Scientist: The target is a SpoIIAA-like protein from Flavobacteriaceae, possibly just one domain of it: MRIEDSIYKDKYVKKITIEIGELYFFERFIVSEINEGAHFTWTIAEKIINHAYDHYGKDIKVVYIANRINTYNINPQDWLNFYKERHHLEGLAIVAYTKLGLMNVVLEKIFTQTRLKKFNNLDDAIKWALSLEDSRNLKATNEF

The starting nanobody, numbered sequentially along its chain, is: EVQLVESGGGLVQAGGSLRLSCVASGITSNLDFAAWYRQPPGNERDWVATILGSYTTYADSVKGRFTVSRDNAKNTLYLQMNSLEPEDTATYYCWDAQTEIWGQGTLVTVSS

The predicted pose of the binder on its target:
């Protein structure tokens, strides 16, 4: 389900169009919807990181939700760049509506030792993203 | 202790071929996610090729001429370099993702 077709269409605070798709910035996580057959390069990832810094600040690690309504690949030439920088994320959620195939192997090897979780629906991915942020906020505030 | 040792470098004429080897020793890395880099004299280290499981990818400058492969039984990563050009002159390094260790490098010199 696309963000714009979901109950979340009125809940994102910023939408950014990039060369290969759309980014939806929520208060506490990002959702991407990438075009069919796109090559997700490290150059594109750097642009997304800069947008996240502009929106959330440099000191915040975010949860990133890849809503894979279309099939695309992490550009093989950049697998090592994604690997080296994998710890910038608080978490990575993969919403897949079809089998991931090769991308399953690539994601697990690149994002080893990170919070990577796979889902078959957008709602469960968003719930997971919120649970990571809420645990950190409760720890920090001690207001209960 | 994990070490990566490159070998097979040397002097070759343009149009020639070399096969580089990278042997992992000491520890469990099988070079399943690994790469070749090169550093031309007086320049920065550039990416050449990556292997991830059975999948490979190459820099545009070497695509079609270089082939990366792995022998799991020997815990060895290979770089087959064909149709060598003077611009391929560099120190070649292997890198293992699991251990994040570099090898010492092996020098390849391609003469005109």

Colleague: Every structure and binding change here is a computer prediction, not an experimental observation.

Scientist: Is T57Q, in the binder's CDR2, predicted to harm or help the complex?

Colleague: Harm it. Thr57 rests against the target's Pro76, and with glutamine there the binder cannot be placed reliably. A longer, more flexible polar side chain may fit poorly against that ring.

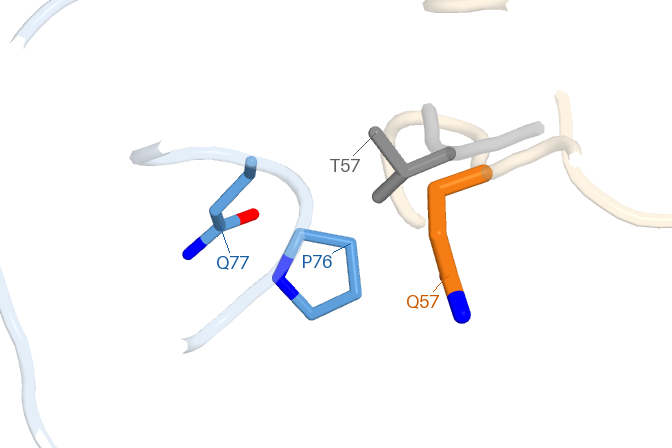
T57Q beside the target's Pro76 and Gln77, with the old side chain gray, the new one orange and target residues blue. Here and below, any dashes link polar atoms that lie close in one sampled model; the text goes by what most predictions agree on, which may be fewer bonds.

Scientist: Would Y55L, also in CDR2, likely compromise the binder's hold?

Colleague: Unlikely; the predicted hold tightens greatly, and this becomes the baseline. Tyr55 lies against the target's Trp79 and Leu102. Leucine keeps both and adds Val105 and Val106, so a compact, branched side chain seems to suit this hydrophobic patch. The pose also shifts: binder Leu52 reaches target Ile110, while binder Asp32 loses its salt bridge to Lys109, among other changes.

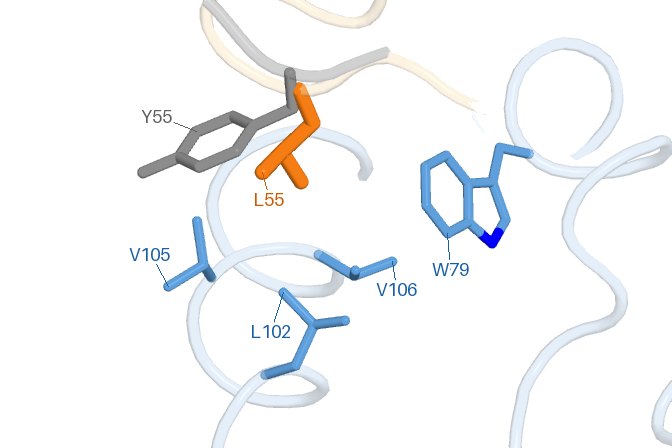
Y55L with the target's Trp79, Leu102, Val105 and Val106, the old binder laid onto the new pose.

Scientist: Is the CDR2 mutant S54D/L55K/T57V predicted to strengthen or weaken binding?

Colleague: To weaken it greatly, with no dependable pose. Ser54 only grazes the target's Lys109, whereas Thr57 sits against Pro76 and Trp79. I suspect the charge that Lys55 would bring into leucine's hydrophobic patch, but the substitutions aren't separated.

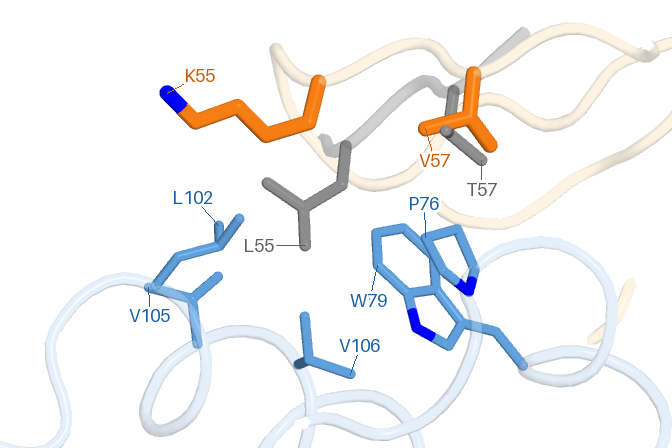
L55K and T57V near the target's Pro76, Trp79, Leu102, Val105 and Val106.

Scientist: Is E100N, in CDR3, expected to be harmful or helpful?

Colleague: Harmful, in the prediction. Glu100 lies against the target's Lys84, while asparagine finds no lasting partner, perhaps because it is shorter and uncharged. Binder Asp32 regains its salt bridge, but Leu52 and Leu55 lose the target's Ile110 and Val106, respectively.

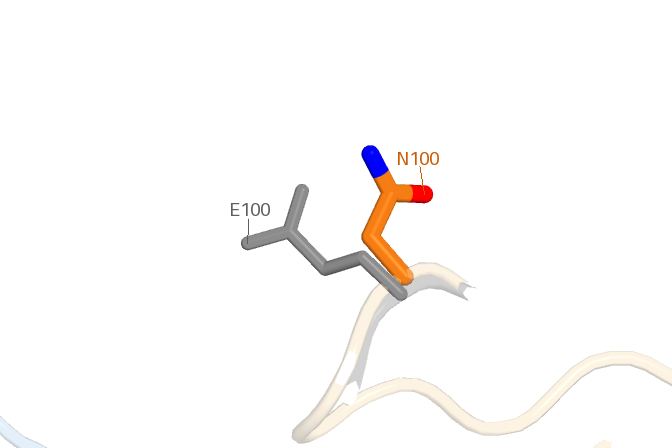
E100N, the old binder laid onto the new pose, with no target residue close enough to draw.

Scientist: Would L52M, in CDR2, be expected to loosen the hold?

Colleague: Yes, the predicted hold is much weaker. Leu52 touches the target's Trp79, Lys109 and Ile110, and methionine trades Ile110 for Val106. The Asp32 salt bridge returns, but binder Leu55 loses Val106, and Ala97 and Gln98 in CDR3 lose the target's Leu80 and Tyr83. In this setting, the flexible side chain may unsettle the packing around it.

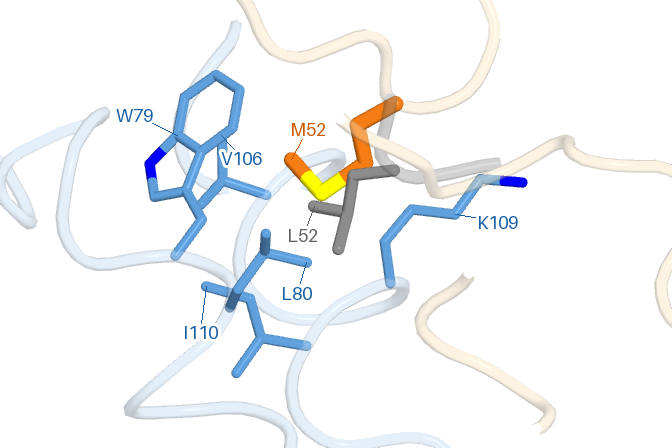
L52M among the target's Trp79, Leu80, Val106, Lys109 and Ile110.

Scientist: What about I51Y/L52F/L55F, all in CDR2: stronger or weaker predicted binding?

Colleague: Much weaker, and the binder's placement becomes uncertain. Ile51 hardly reaches the target's Leu80, but both leucines nestle against its Trp79 and nearby aliphatic side chains. Rigid rings may crowd that surface, though I can't single out one substitution.

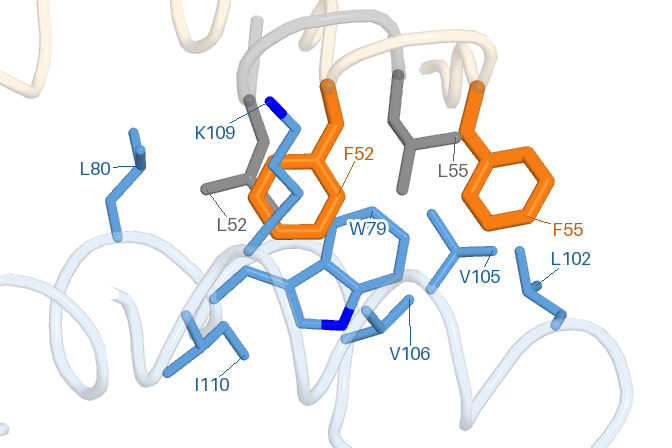
L52F and L55F facing the target's Trp79, Leu102, Val105, Val106, Lys109 and Ile110.

Scientist: Does F33Y, in CDR1, harm or help the modelled complex?

Colleague: It helps, and becomes the baseline. Phe33 lies against the target's Leu80, Tyr83 and Lys109. Tyrosine preserves all that and adds a hydrogen bond to the backbone of Lys109. Its hydroxyl presumably anchors a ring that already fits.

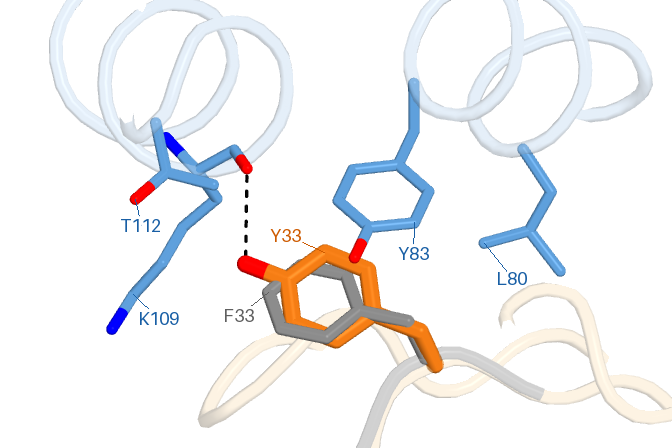
F33Y beside the target's Leu80, Tyr83, Lys109 and Thr112.

Scientist: Is L52W/L55Y/W95I, spanning CDR2 and CDR3, likely to compromise the hold?

Colleague: Yes, severely by prediction, and no trustworthy pose emerges. The leucines that flank the target's Trp79 both become bulkier, while Trp95, which covers its Leu80 and Lys84, shrinks. Crowding in one loop, lost packing in the other, or both could be responsible.

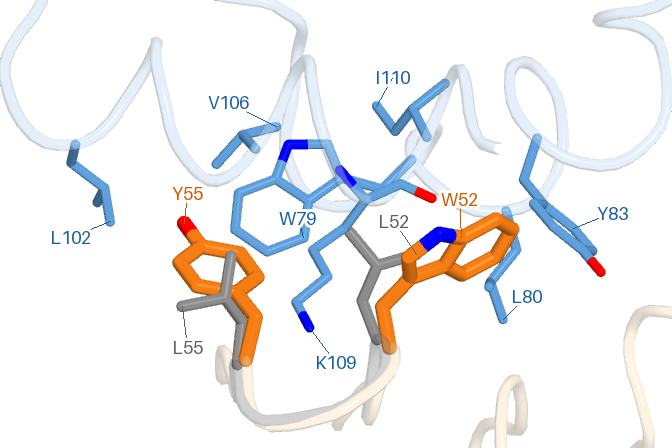
L52W and L55Y near the target's Trp79, Leu102, Val106, Lys109 and Ile110, the mutant laid onto the earlier design's pose.

Scientist: Is L52W alone predicted to strengthen or weaken binding?

Colleague: To weaken it greatly, again without a reliable pose. So this substitution is damaging even by itself. The space leucine fills among the target's Trp79, Lys109 and Ile110 is probably too tight for an indole ring.

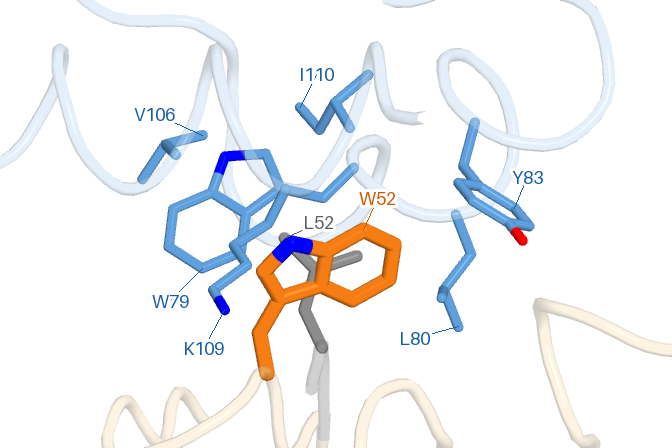
L52W with the target's Trp79, Leu80, Tyr83, Val106, Lys109 and Ile110.

Scientist: Is L52M/Q98N/T99S, in CDR2 and CDR3, predicted to be harmful or helpful?

Colleague: Helpful, and all three substitutions enter the baseline. Met52 keeps leucine's contacts with the target's Trp79, Lys109 and Ile110 and adds Leu80. Asn98 lies against the target's Tyr83, as glutamine does, and also hydrogen-bonds to it. Neither threonine nor serine at 99 makes a stable contact, and binder Leu55 loses Val105.

L52M alone fares badly in the earlier design with Phe33, so methionine's effect may depend on Tyr33 or the CDR3 changes. No single substitution can take the credit.

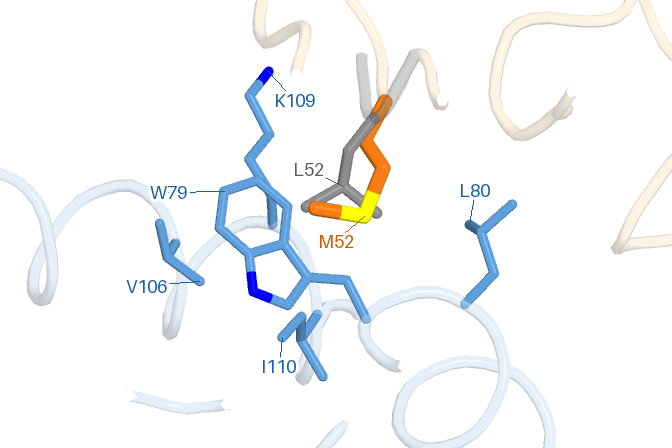
L52M beside the target's Trp79, Leu80, Val106, Lys109 and Ile110.

Scientist: Would Y33D, in CDR1, likely compromise the hold?

Colleague: Yes, the predicted loss is large, and the pose is left in doubt. Tyr33 supplies ring packing against the target's Leu80, Tyr83 and Lys109, plus the backbone hydrogen bond. Aspartate is probably too short for either job, and would put a charge beside Leu80.

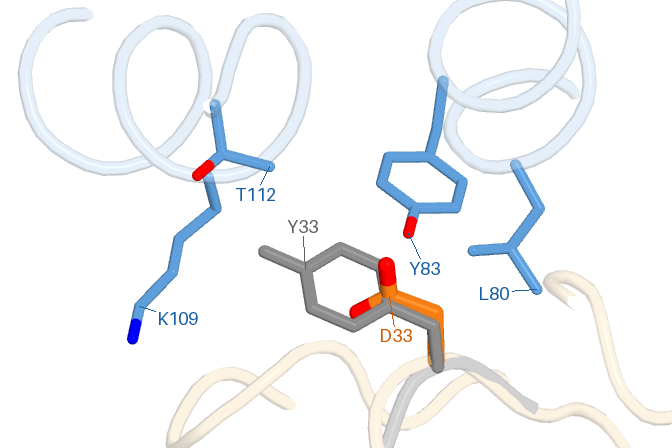
Y33D near the target's Leu80, Tyr83, Lys109 and Thr112, the mutant laid onto the earlier design's pose.

Scientist: Does the CDR2 mutant M52F/L55W/T57F strengthen or weaken predicted binding?

Colleague: It weakens it sharply, and the binder has no convincing placement. Met52, Leu55 and Thr57 all meet the target's Trp79, and large rings may simply not fit around it. That agrees with the other aromatic CDR2 mutants, without showing which substitution matters most.

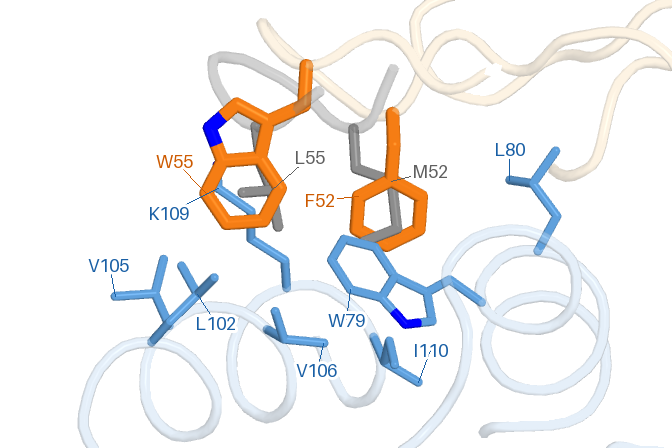
M52F and L55W facing the target's Trp79, Leu80, Leu102, Val106, Lys109 and Ile110.

Scientist: Is the reversion Y33F expected to harm or help the complex?

Colleague: To harm it greatly. Phenylalanine keeps the target's Leu80 and Tyr83 and picks up Trp79, but loses Lys109, hydrogen bond included. Binder Met52 loses Leu80, Asn98 loses its hydrogen bond to Tyr83, and Leu55 moves from Lys109 to Leu102 and Val105. Only a hydroxyl is removed, which suggests it helps keep neighboring loops in position.

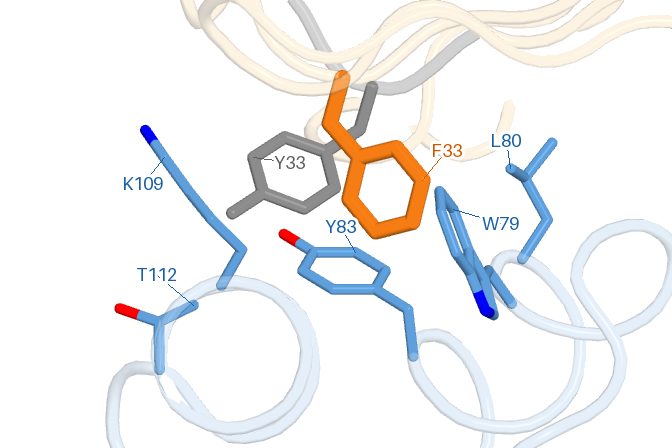
Y33F with the target's Trp79, Leu80, Tyr83, Lys109 and Thr112.

Scientist: Would Y33P be expected to weaken the hold?

Colleague: Yes, the modelled hold is far weaker. Proline still touches the target's Leu80 and Tyr83, but cannot replace tyrosine's packing or hydrogen bond at Lys109. Binder Met52 again loses Leu80, and framework Trp47 loses the target's Pro76. Proline may also constrain the CDR1 backbone.

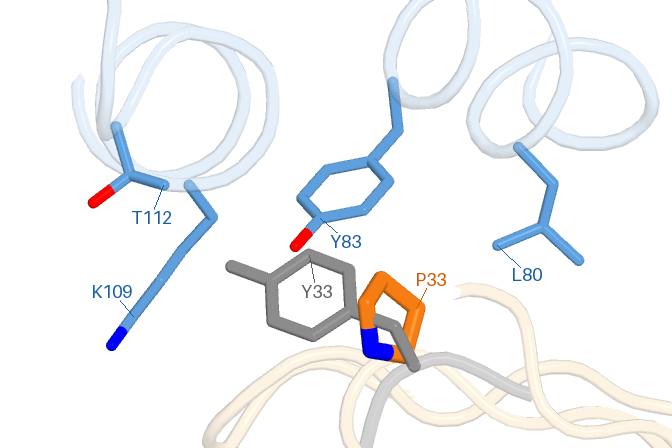
Y33P beside the target's Leu80, Tyr83, Lys109 and Thr112.

Scientist: Is Y33N/I51R/S54K, across CDR1 and CDR2, predicted to strengthen or weaken binding?

Colleague: To weaken it greatly. Asn33 touches and hydrogen-bonds to the target's Tyr83, but gives up Leu80 and Lys109. Arg51, like isoleucine, only skims Leu80, and Lys54 loses serine's faint contact with Lys109. Binder Asn98 also stops packing against Tyr83. Losing Tyr33 is a plausible cause given the single mutants there, although the added positive charges could contribute.

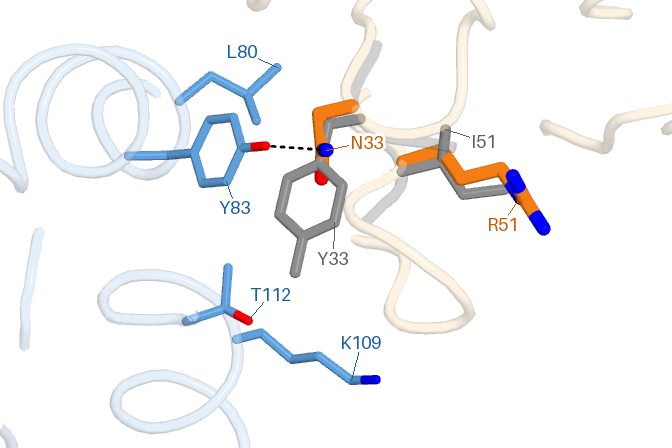
Y33N and I51R near the target's Leu80, Tyr83, Lys109 and Thr112.

Scientist: Which design comes out best overall?

Colleague: The one carrying F33Y/L52M/Y55L/Q98N/T99S. It has a confidently modelled interface and is predicted to bind far better than the starting nanobody.

Its sequence is: EVQLVESGGGLVQAGGSLRLSCVASGITSNLDYAAWYRQPPGNERDWVATIMGSLTTYADSVKGRFTVSRDNAKNTLYLQMNSLEPEDTATYYCWDANSEIWGQGTLVTVSS

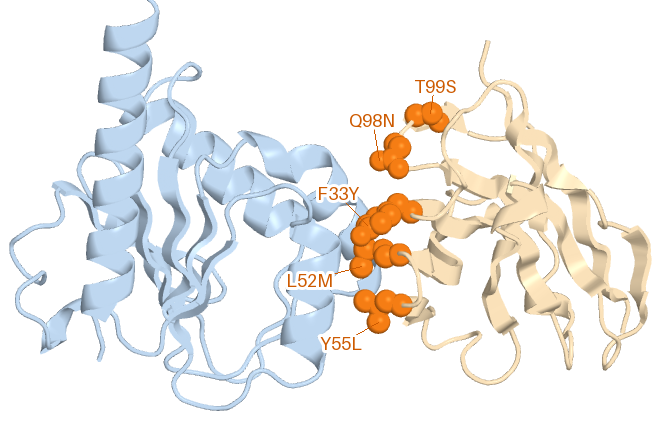
The whole final complex, with the target pale blue, the binder pale orange and side chains that differ from the start as orange spheres.

Scientist: What does this target want from a binder?

Colleague: The predictions favor close packing on its helical surface around Trp79, Leu80, Tyr83 and Lys109, secured by well-placed polar contacts. At binder position 33 they favor tyrosine, with both its ring and its hydrogen bond to the target's Lys109 backbone. In CDR2 they favor nonaromatic hydrophobic side chains: leucine at 55, and leucine or methionine at 52, with methionine succeeding only alongside Tyr33, Asn98 and Ser99. Thr57 provides a small side chain against the target's Pro76 and Trp79.

In CDR3, Trp95 and Ala97 cover the target's Leu80, Asn98 hydrogen-bonds to its Tyr83, and Glu100 forms a salt bridge with its Lys84. Binder Trp47 and Thr50 add packing, though neither is varied.

The predictions argue against replacing Tyr33, putting glutamine at 57, or swapping the acid at 100 for asparagine. They also disfavor bulky rings at 52 and 55 and, on the evidence of a combined mutant only, a charge in the hydrophobic patch at 55.